# Substitutions in a nanobody against a 2OG-Fe(II) oxygenase superfamily protein

The surface covered by the nanobody consisted mostly of loops, with a short helix and a few strand residues, and it mixed aromatic side chains with charged ones. It belonged to the target, a 2OG-Fe(II) oxygenase superfamily protein from Pricia antarctica. All structures and outcomes described here came from computation, and none was measured in an experiment.

Target sequence: MEIVPSGERGTNTFYDRENDYLDIHRDIDKCDLTLITCLYSALPPNSANGLLYLYLERQNEDLSSIYADRFWGYRTIALKPGQSILLQGGLVPNGINPMQANHRRIISALCYKRIS

Starting nanobody: QVQLVESGGGSVQAGGSLRLSCAASGNTSRINSFGWFRQAPGKEREGVAALNIRRGKTYYADSVKGRFTVSLDNAKNTVYLQMNSLKPEDTALYYCAALLGSPGGGLGPGNYTEYWGQGTQVTVSA

Positions were numbered sequentially along each chain, without an antibody numbering scheme. At the start, the binder's CDR2 made polar contacts with target A68 and D69, while CDR3 and the framework lay against target R70, F71 and Y74. Each mutant carried substitutions in the binder and was compared with its parent, the best design up to that point.

## S to D at position 33, A to L at position 97, Y to T at position 112

This mutant was predicted to bind far more weakly, and the starting design remained the parent. Binder A97 had rested against target F71, with S33 at the edge of the same ring, and binder Y112 had lain against target R70. No reliable pose emerged for the mutant. Added charge and bulk near the ring, or the loss of the tyrosine, could each have been responsible.

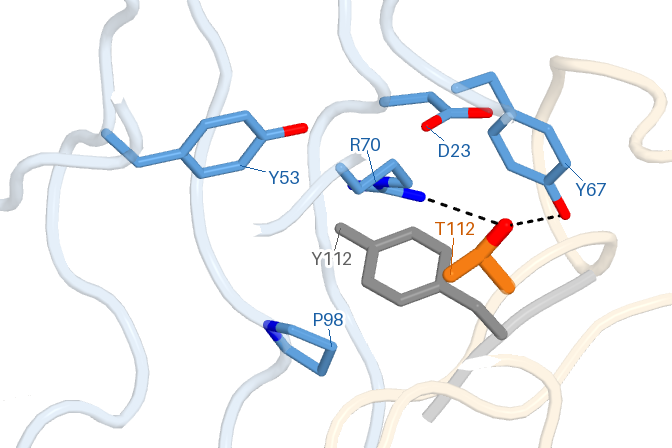
Y to T at position 112 with target D23, Y53, Y67, R70 and P98; close-ups show the old side chain in gray, the new in orange and target residues in blue. Throughout, dashed lines are the polar contacts of just the one model drawn; the text counts only contacts that most of the models share.

## P to S at position 103, T to L at position 113

The modelled interface improved, and this pair of CDR3 substitutions became part of the parent. Neither position had held a steady contact, and afterwards only L113 grazed the target, at N19. Elsewhere, binder E44 gained a hydrogen bond to the backbone of target A78, and binder Y112 met target Y21. Binder R45 left target A48, and backbone bonds from R45 and G47 to target T76 and Y74 disappeared. This mixed exchange did not clearly explain the gain.

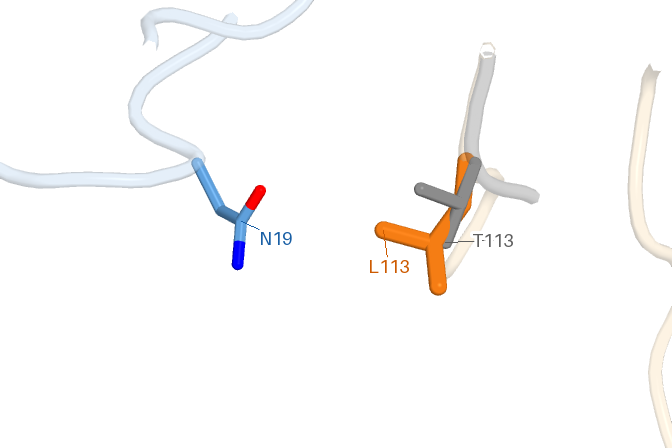
T to L at position 113, shown with target N19.

## F to Q at position 34

Predicted binding became much weaker with this CDR1 substitution, which was dropped. Both side chains only brushed target F71, so the contacts offered no explanation. The phenylalanine may have supported the nanobody's own core in a way that polar glutamine could not.

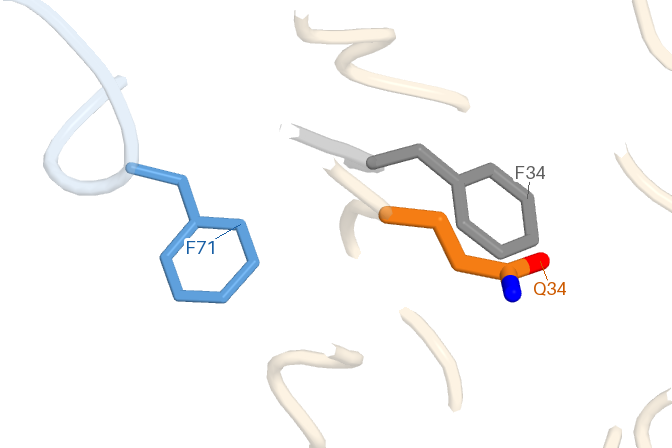
F to Q at position 34, shown with target F71.

## G to I at position 35, Y to I at position 59, A to E at position 98

The modelled interface deteriorated sharply, and the parent was kept. Binder Y59 in CDR2 had hydrogen-bonded to target D69 and lain against D69 and W72, a double role that isoleucine cannot fill. Binder G35 and A98 had been small residues at the fringe of target F71, where bulk or charge may also have hurt. The mutant could not be placed with confidence.

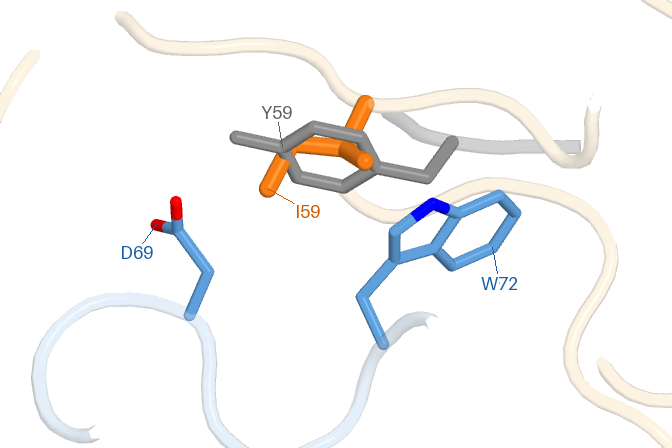
Y to I at position 59, shown with target D69 and W72.

## S to E at position 102, Y to F at position 112, E to P at position 114

This mutant was predicted to bind more tightly and replaced the parent. Its pose shifted. Binder Y112 had touched target Y21, R70 and P98, whereas F112 nestled among I24, Y53, Y55, Y67 and R70, with its backbone hydrogen-bonded to Y74 and N97. Removing the hydroxyl plausibly suited this largely aromatic pocket. Binder P114 gave up the glutamate's hydrogen bonds to target Y74 and N97 but lay against both F71 and Y74. Position 102 made no lasting contact before or after.

In the new pose, binder S33 closed on target F71, and the backbone of binder L100 bonded to target R70. Binder P109 traded target Y67 for N19, and binder G110 lost its backbone bond to target D23. No single substitution could be credited.

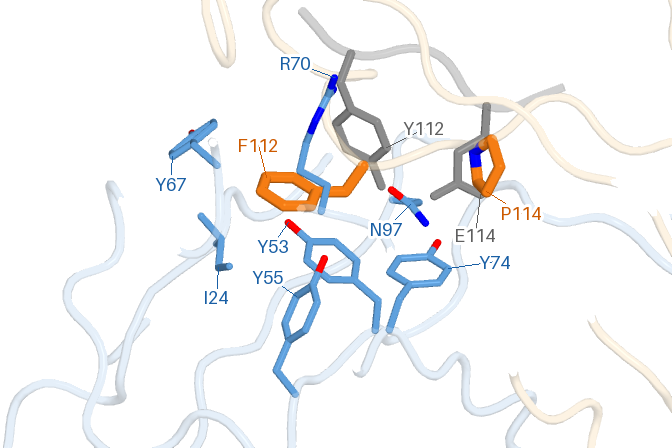
Y to F at position 112 and E to P at position 114, with target I24, Y53, Y55, Y67, R70, Y74 and N97, the parent overlaid on the mutant's pose.

## Y to E at position 59, G to D at position 104, F to N at position 112

Much weaker binding was predicted, and none of these substitutions was retained. The model found no dependable pose. Glutamate put a negative charge where binder Y59 had bonded to acidic target D69, and asparagine removed the ring that had filled the aromatic pocket. Either seemed unfavorable, as might the replacement of binder G104, which had skimmed target Y67.

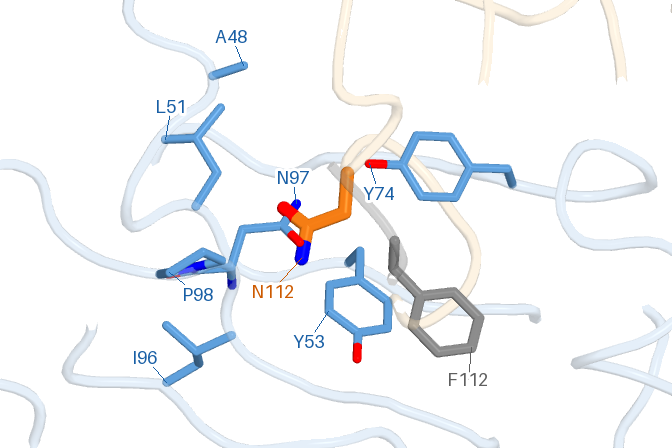
F to N at position 112, with target A48, L51, Y53, Y74, I96, N97 and P98, the mutant overlaid on the parent's pose.

## N to L at position 52, G to E at position 110

The parent stayed, because the modelled interface deteriorated badly. Binder N52 had hydrogen-bonded to target D69 and the backbone of A68, which a leucine side chain cannot do. Binder G110 had only grazed target P98. With no trustworthy pose for the mutant, the cost could not be divided between them.

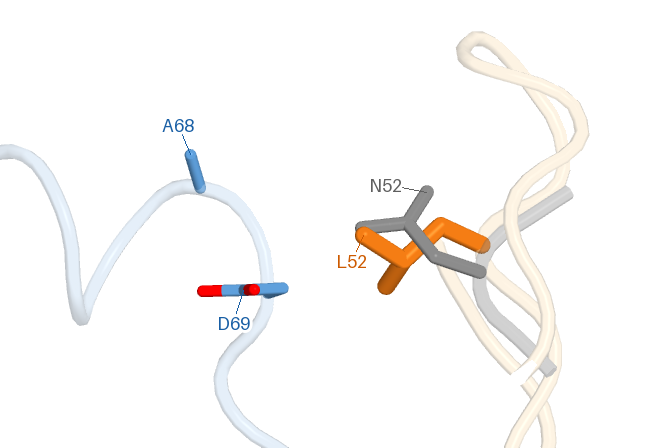
N to L at position 52, shown with target A68 and D69.

## S to F at position 33, F to Y at position 112

This pair was predicted to bind far more weakly and was set aside. No convincing pose was found. Binder S33 had sat against target F71, perhaps leaving no room for a second ring. Tyrosine at 112 had been accommodated in the earlier pose, but its hydroxyl may have fitted poorly in the pocket that F112 occupied.

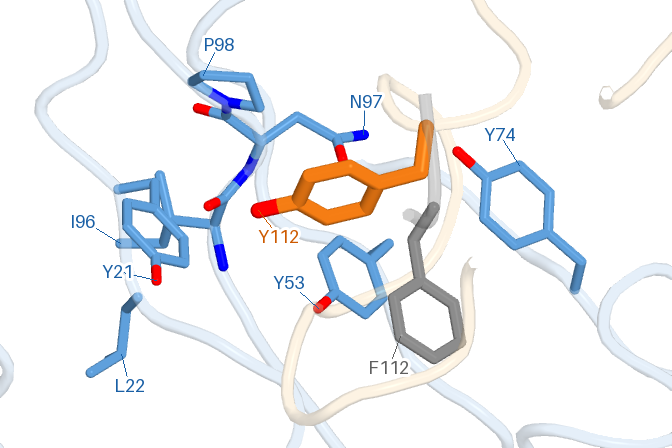
F to Y at position 112, with target Y21, L22, Y53, Y74, I96, N97 and P98, the mutant overlaid on the parent's pose.

## N to Y at position 32, N to D at position 111

The modelled interface deteriorated greatly, leaving the parent in place. Binder N32 had hardly reached target R70, whereas Y32 lay against it and hydrogen-bonded to it. Binder D111 kept the asparagine's backbone bond to R70 and added a salt bridge, but lost its contact with target Y67, which binder L107 picked up. Meanwhile, the backbone bonds from binder L100 to target R70 and from binder L113 to target N97 vanished. The new side-chain contacts may have come at the expense of how CDR3 was seated.

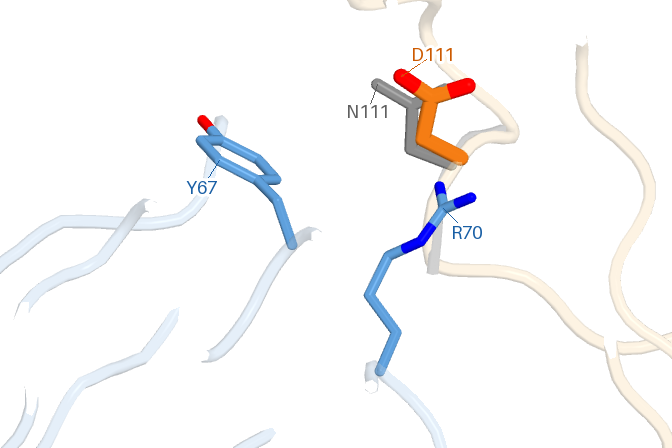
N to D at position 111, shown with target Y67 and R70.

## G to I at position 110

Isoleucine here was predicted to weaken binding and was not kept. Like the glycine, it made only glancing contact with target P98, but the backbones of binder F112 and L113 both lost their hydrogen bonds to target N97. A branched residue probably restricted a loop shape that glycine allowed.

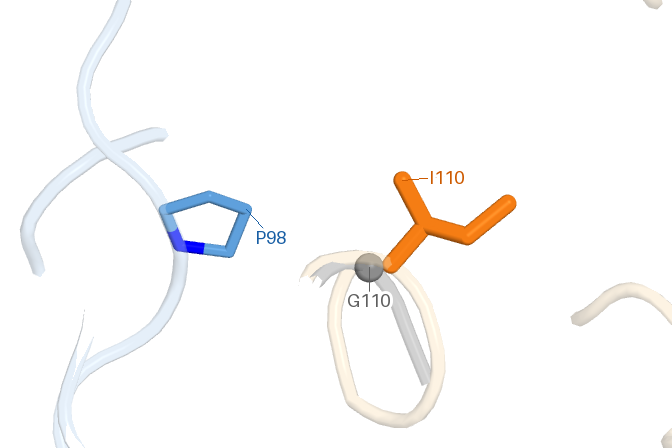
G to I at position 110, shown with target P98.

## L to M at position 100, G to R at position 101, L to F at position 113

Predicted binding fell steeply, so the parent was unchanged. Binder L113 had fitted among target A48, N49, N97 and P98, a space that may not have suited a rigid ring. Binder L100 had bonded through its backbone to target R70, and G101 had been just within reach of that residue, so R101 risked charge repulsion. The mutant's pose was too uncertain to test these ideas.

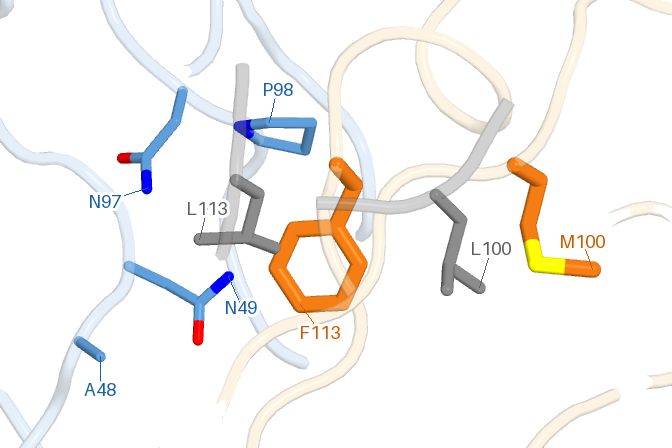
L to F at position 113 and L to M at position 100, shown with target A48, N49, N97 and P98.

## G to F at position 35, G to L at position 104

The modelled interface was far poorer, and both glycines were retained. Binder G35 had lightly touched target F71, and binder G104 target Y67. The mutant had no reliable pose. As in the earlier mutants altered at these positions, a side chain may have caused crowding or distorted the backbone.

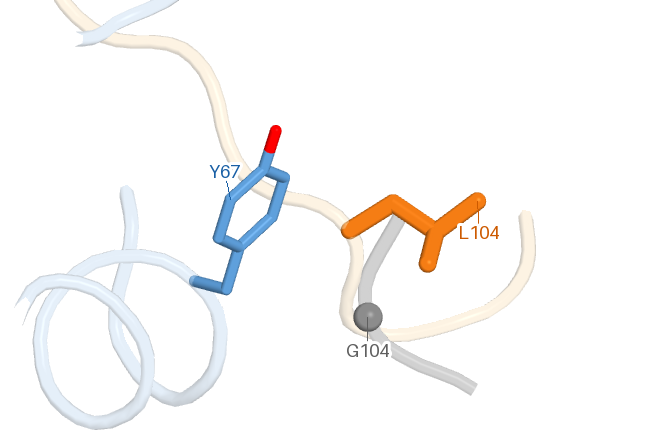
G to L at position 104, with target Y67, the mutant overlaid on the parent's pose.

## N to E at position 52, L to H at position 99, P to G at position 109

This mutant was predicted to bind much more weakly and was discarded. Its placement was uncertain, and each substitution had disturbed an established contact. Glutamate replaced the binder's hydrogen-bond donor beside acidic target D69. Histidine replaced a nonpolar contact with target R70 and F71, and glycine removed the proline ring that had rested on target N19, Y21 and P98.

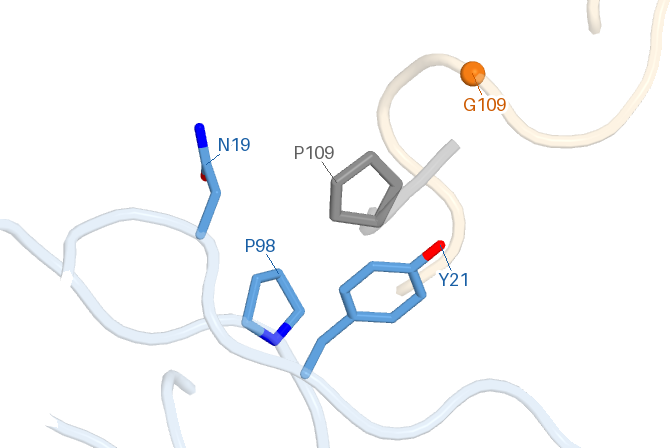
P to G at position 109, with target N19, Y21 and P98, the mutant overlaid on the parent's pose.

## G to W at position 104

Tryptophan made the modelled interface deteriorate severely, and the parent stood. The glycine's faint contact with target Y67 gave way to a complex that could not be placed with confidence. This substitution alone was enough for a large loss. Together with the aspartate and leucine mutants, it suggested that CDR3 needed glycine's small size or backbone freedom here.

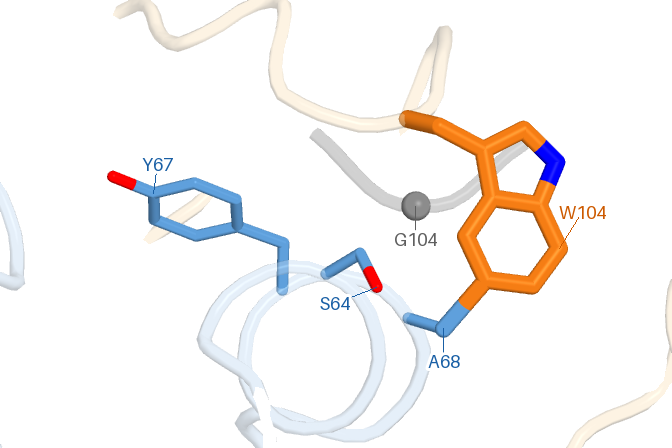
G to W at position 104, shown with target S64, Y67 and A68.

## S to D at position 33, Y to G at position 59, P to I at position 114

Far weaker binding was expected of this mutant, and it was not carried forward. It yielded no dependable pose. Aspartate brought charge to the binder's contact with target F71, and glycine removed the side chain that had engaged target D69 and W72. Isoleucine replaced the rigid proline lying against target F71 and Y74. Their separate effects remained unknown.

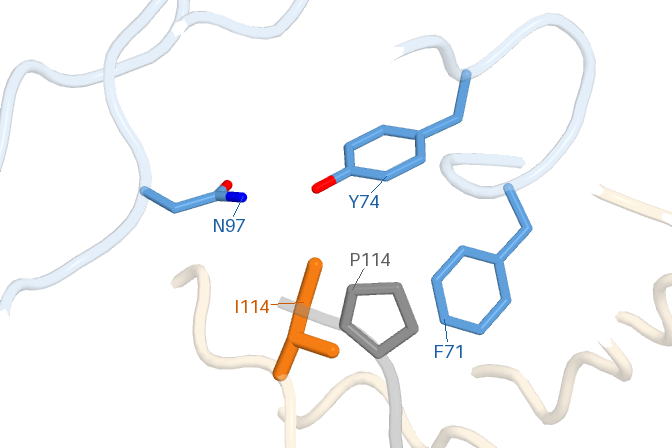
P to I at position 114, shown with target F71, Y74 and N97.

## L to P at position 107

With proline at this CDR3 position, the nanobody was predicted to bind more tightly, and the substitution was kept. The leucine had held no steady contact, and the proline only brushed target Y21 and D23. The gains lay elsewhere: binder R45 hydrogen-bonded to target N46, binder P114 reached target A48, and binder W116 settled against target S47. Proline may have helped indirectly by constraining the loop.

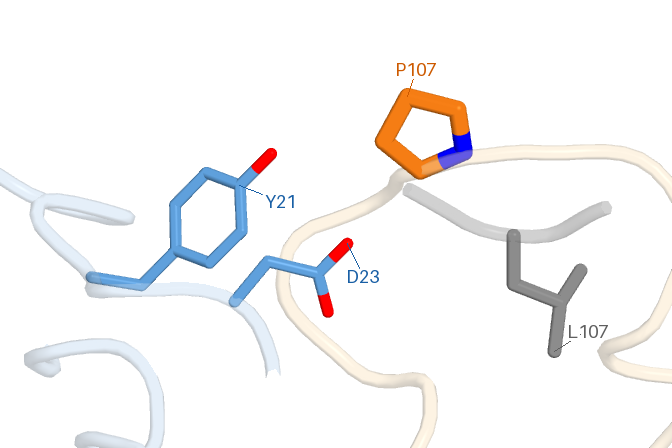
L to P at position 107, with target Y21 and D23, the parent overlaid on the mutant's pose.

## The final design and what the target favored

That last mutant was the best design overall. It had a confidently modelled interface and was predicted to bind far more tightly than the starting nanobody. It carried E102, S103, P107, F112, L113 and P114, all in CDR3.

Final nanobody: QVQLVESGGGSVQAGGSLRLSCAASGNTSRINSFGWFRQAPGKEREGVAALNIRRGKTYYADSVKGRFTVSLDNAKNTVYLQMNSLKPEDTALYYCAALLGESGGGPGPGNFLPYWGQGTQVTVSA

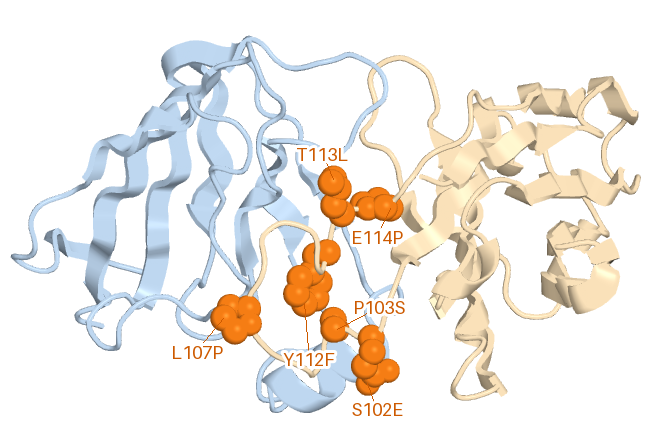
The whole final complex, with the target in pale blue, the binder in pale orange and side chains that differ from the start as orange spheres.

The predictions favored a nonpolar stretch at the end of CDR3: an aromatic ring at binder position 112 in the pocket of target I24, Y53, Y55, Y67 and R70, leucine at 113 beside target N97 and P98, and proline at 114 against target F71 and Y74. These residues arrived with other substitutions, so their individual worth was inferred from contacts. Around target F71, the favored designs kept small S33 and A97 alongside hydrophobic F37 and L99. Around target D69, they kept the hydrogen-bond donors N52 and Y59 and a salt bridge from R55. Proline was favored at binder position 107, despite little direct contact.

The clearest changes to avoid, each predicted to weaken binding on its own, were glutamine in place of binder F34 and bulky residues in place of binder G104 or G110. Combined mutants also argued against bulk or charge near target F71 and acidic side chains near target D69. Finally, the predictions favored preserving the CDR3 backbone's hydrogen bonds to target R70 and N97 over adding side-chain contacts at their expense.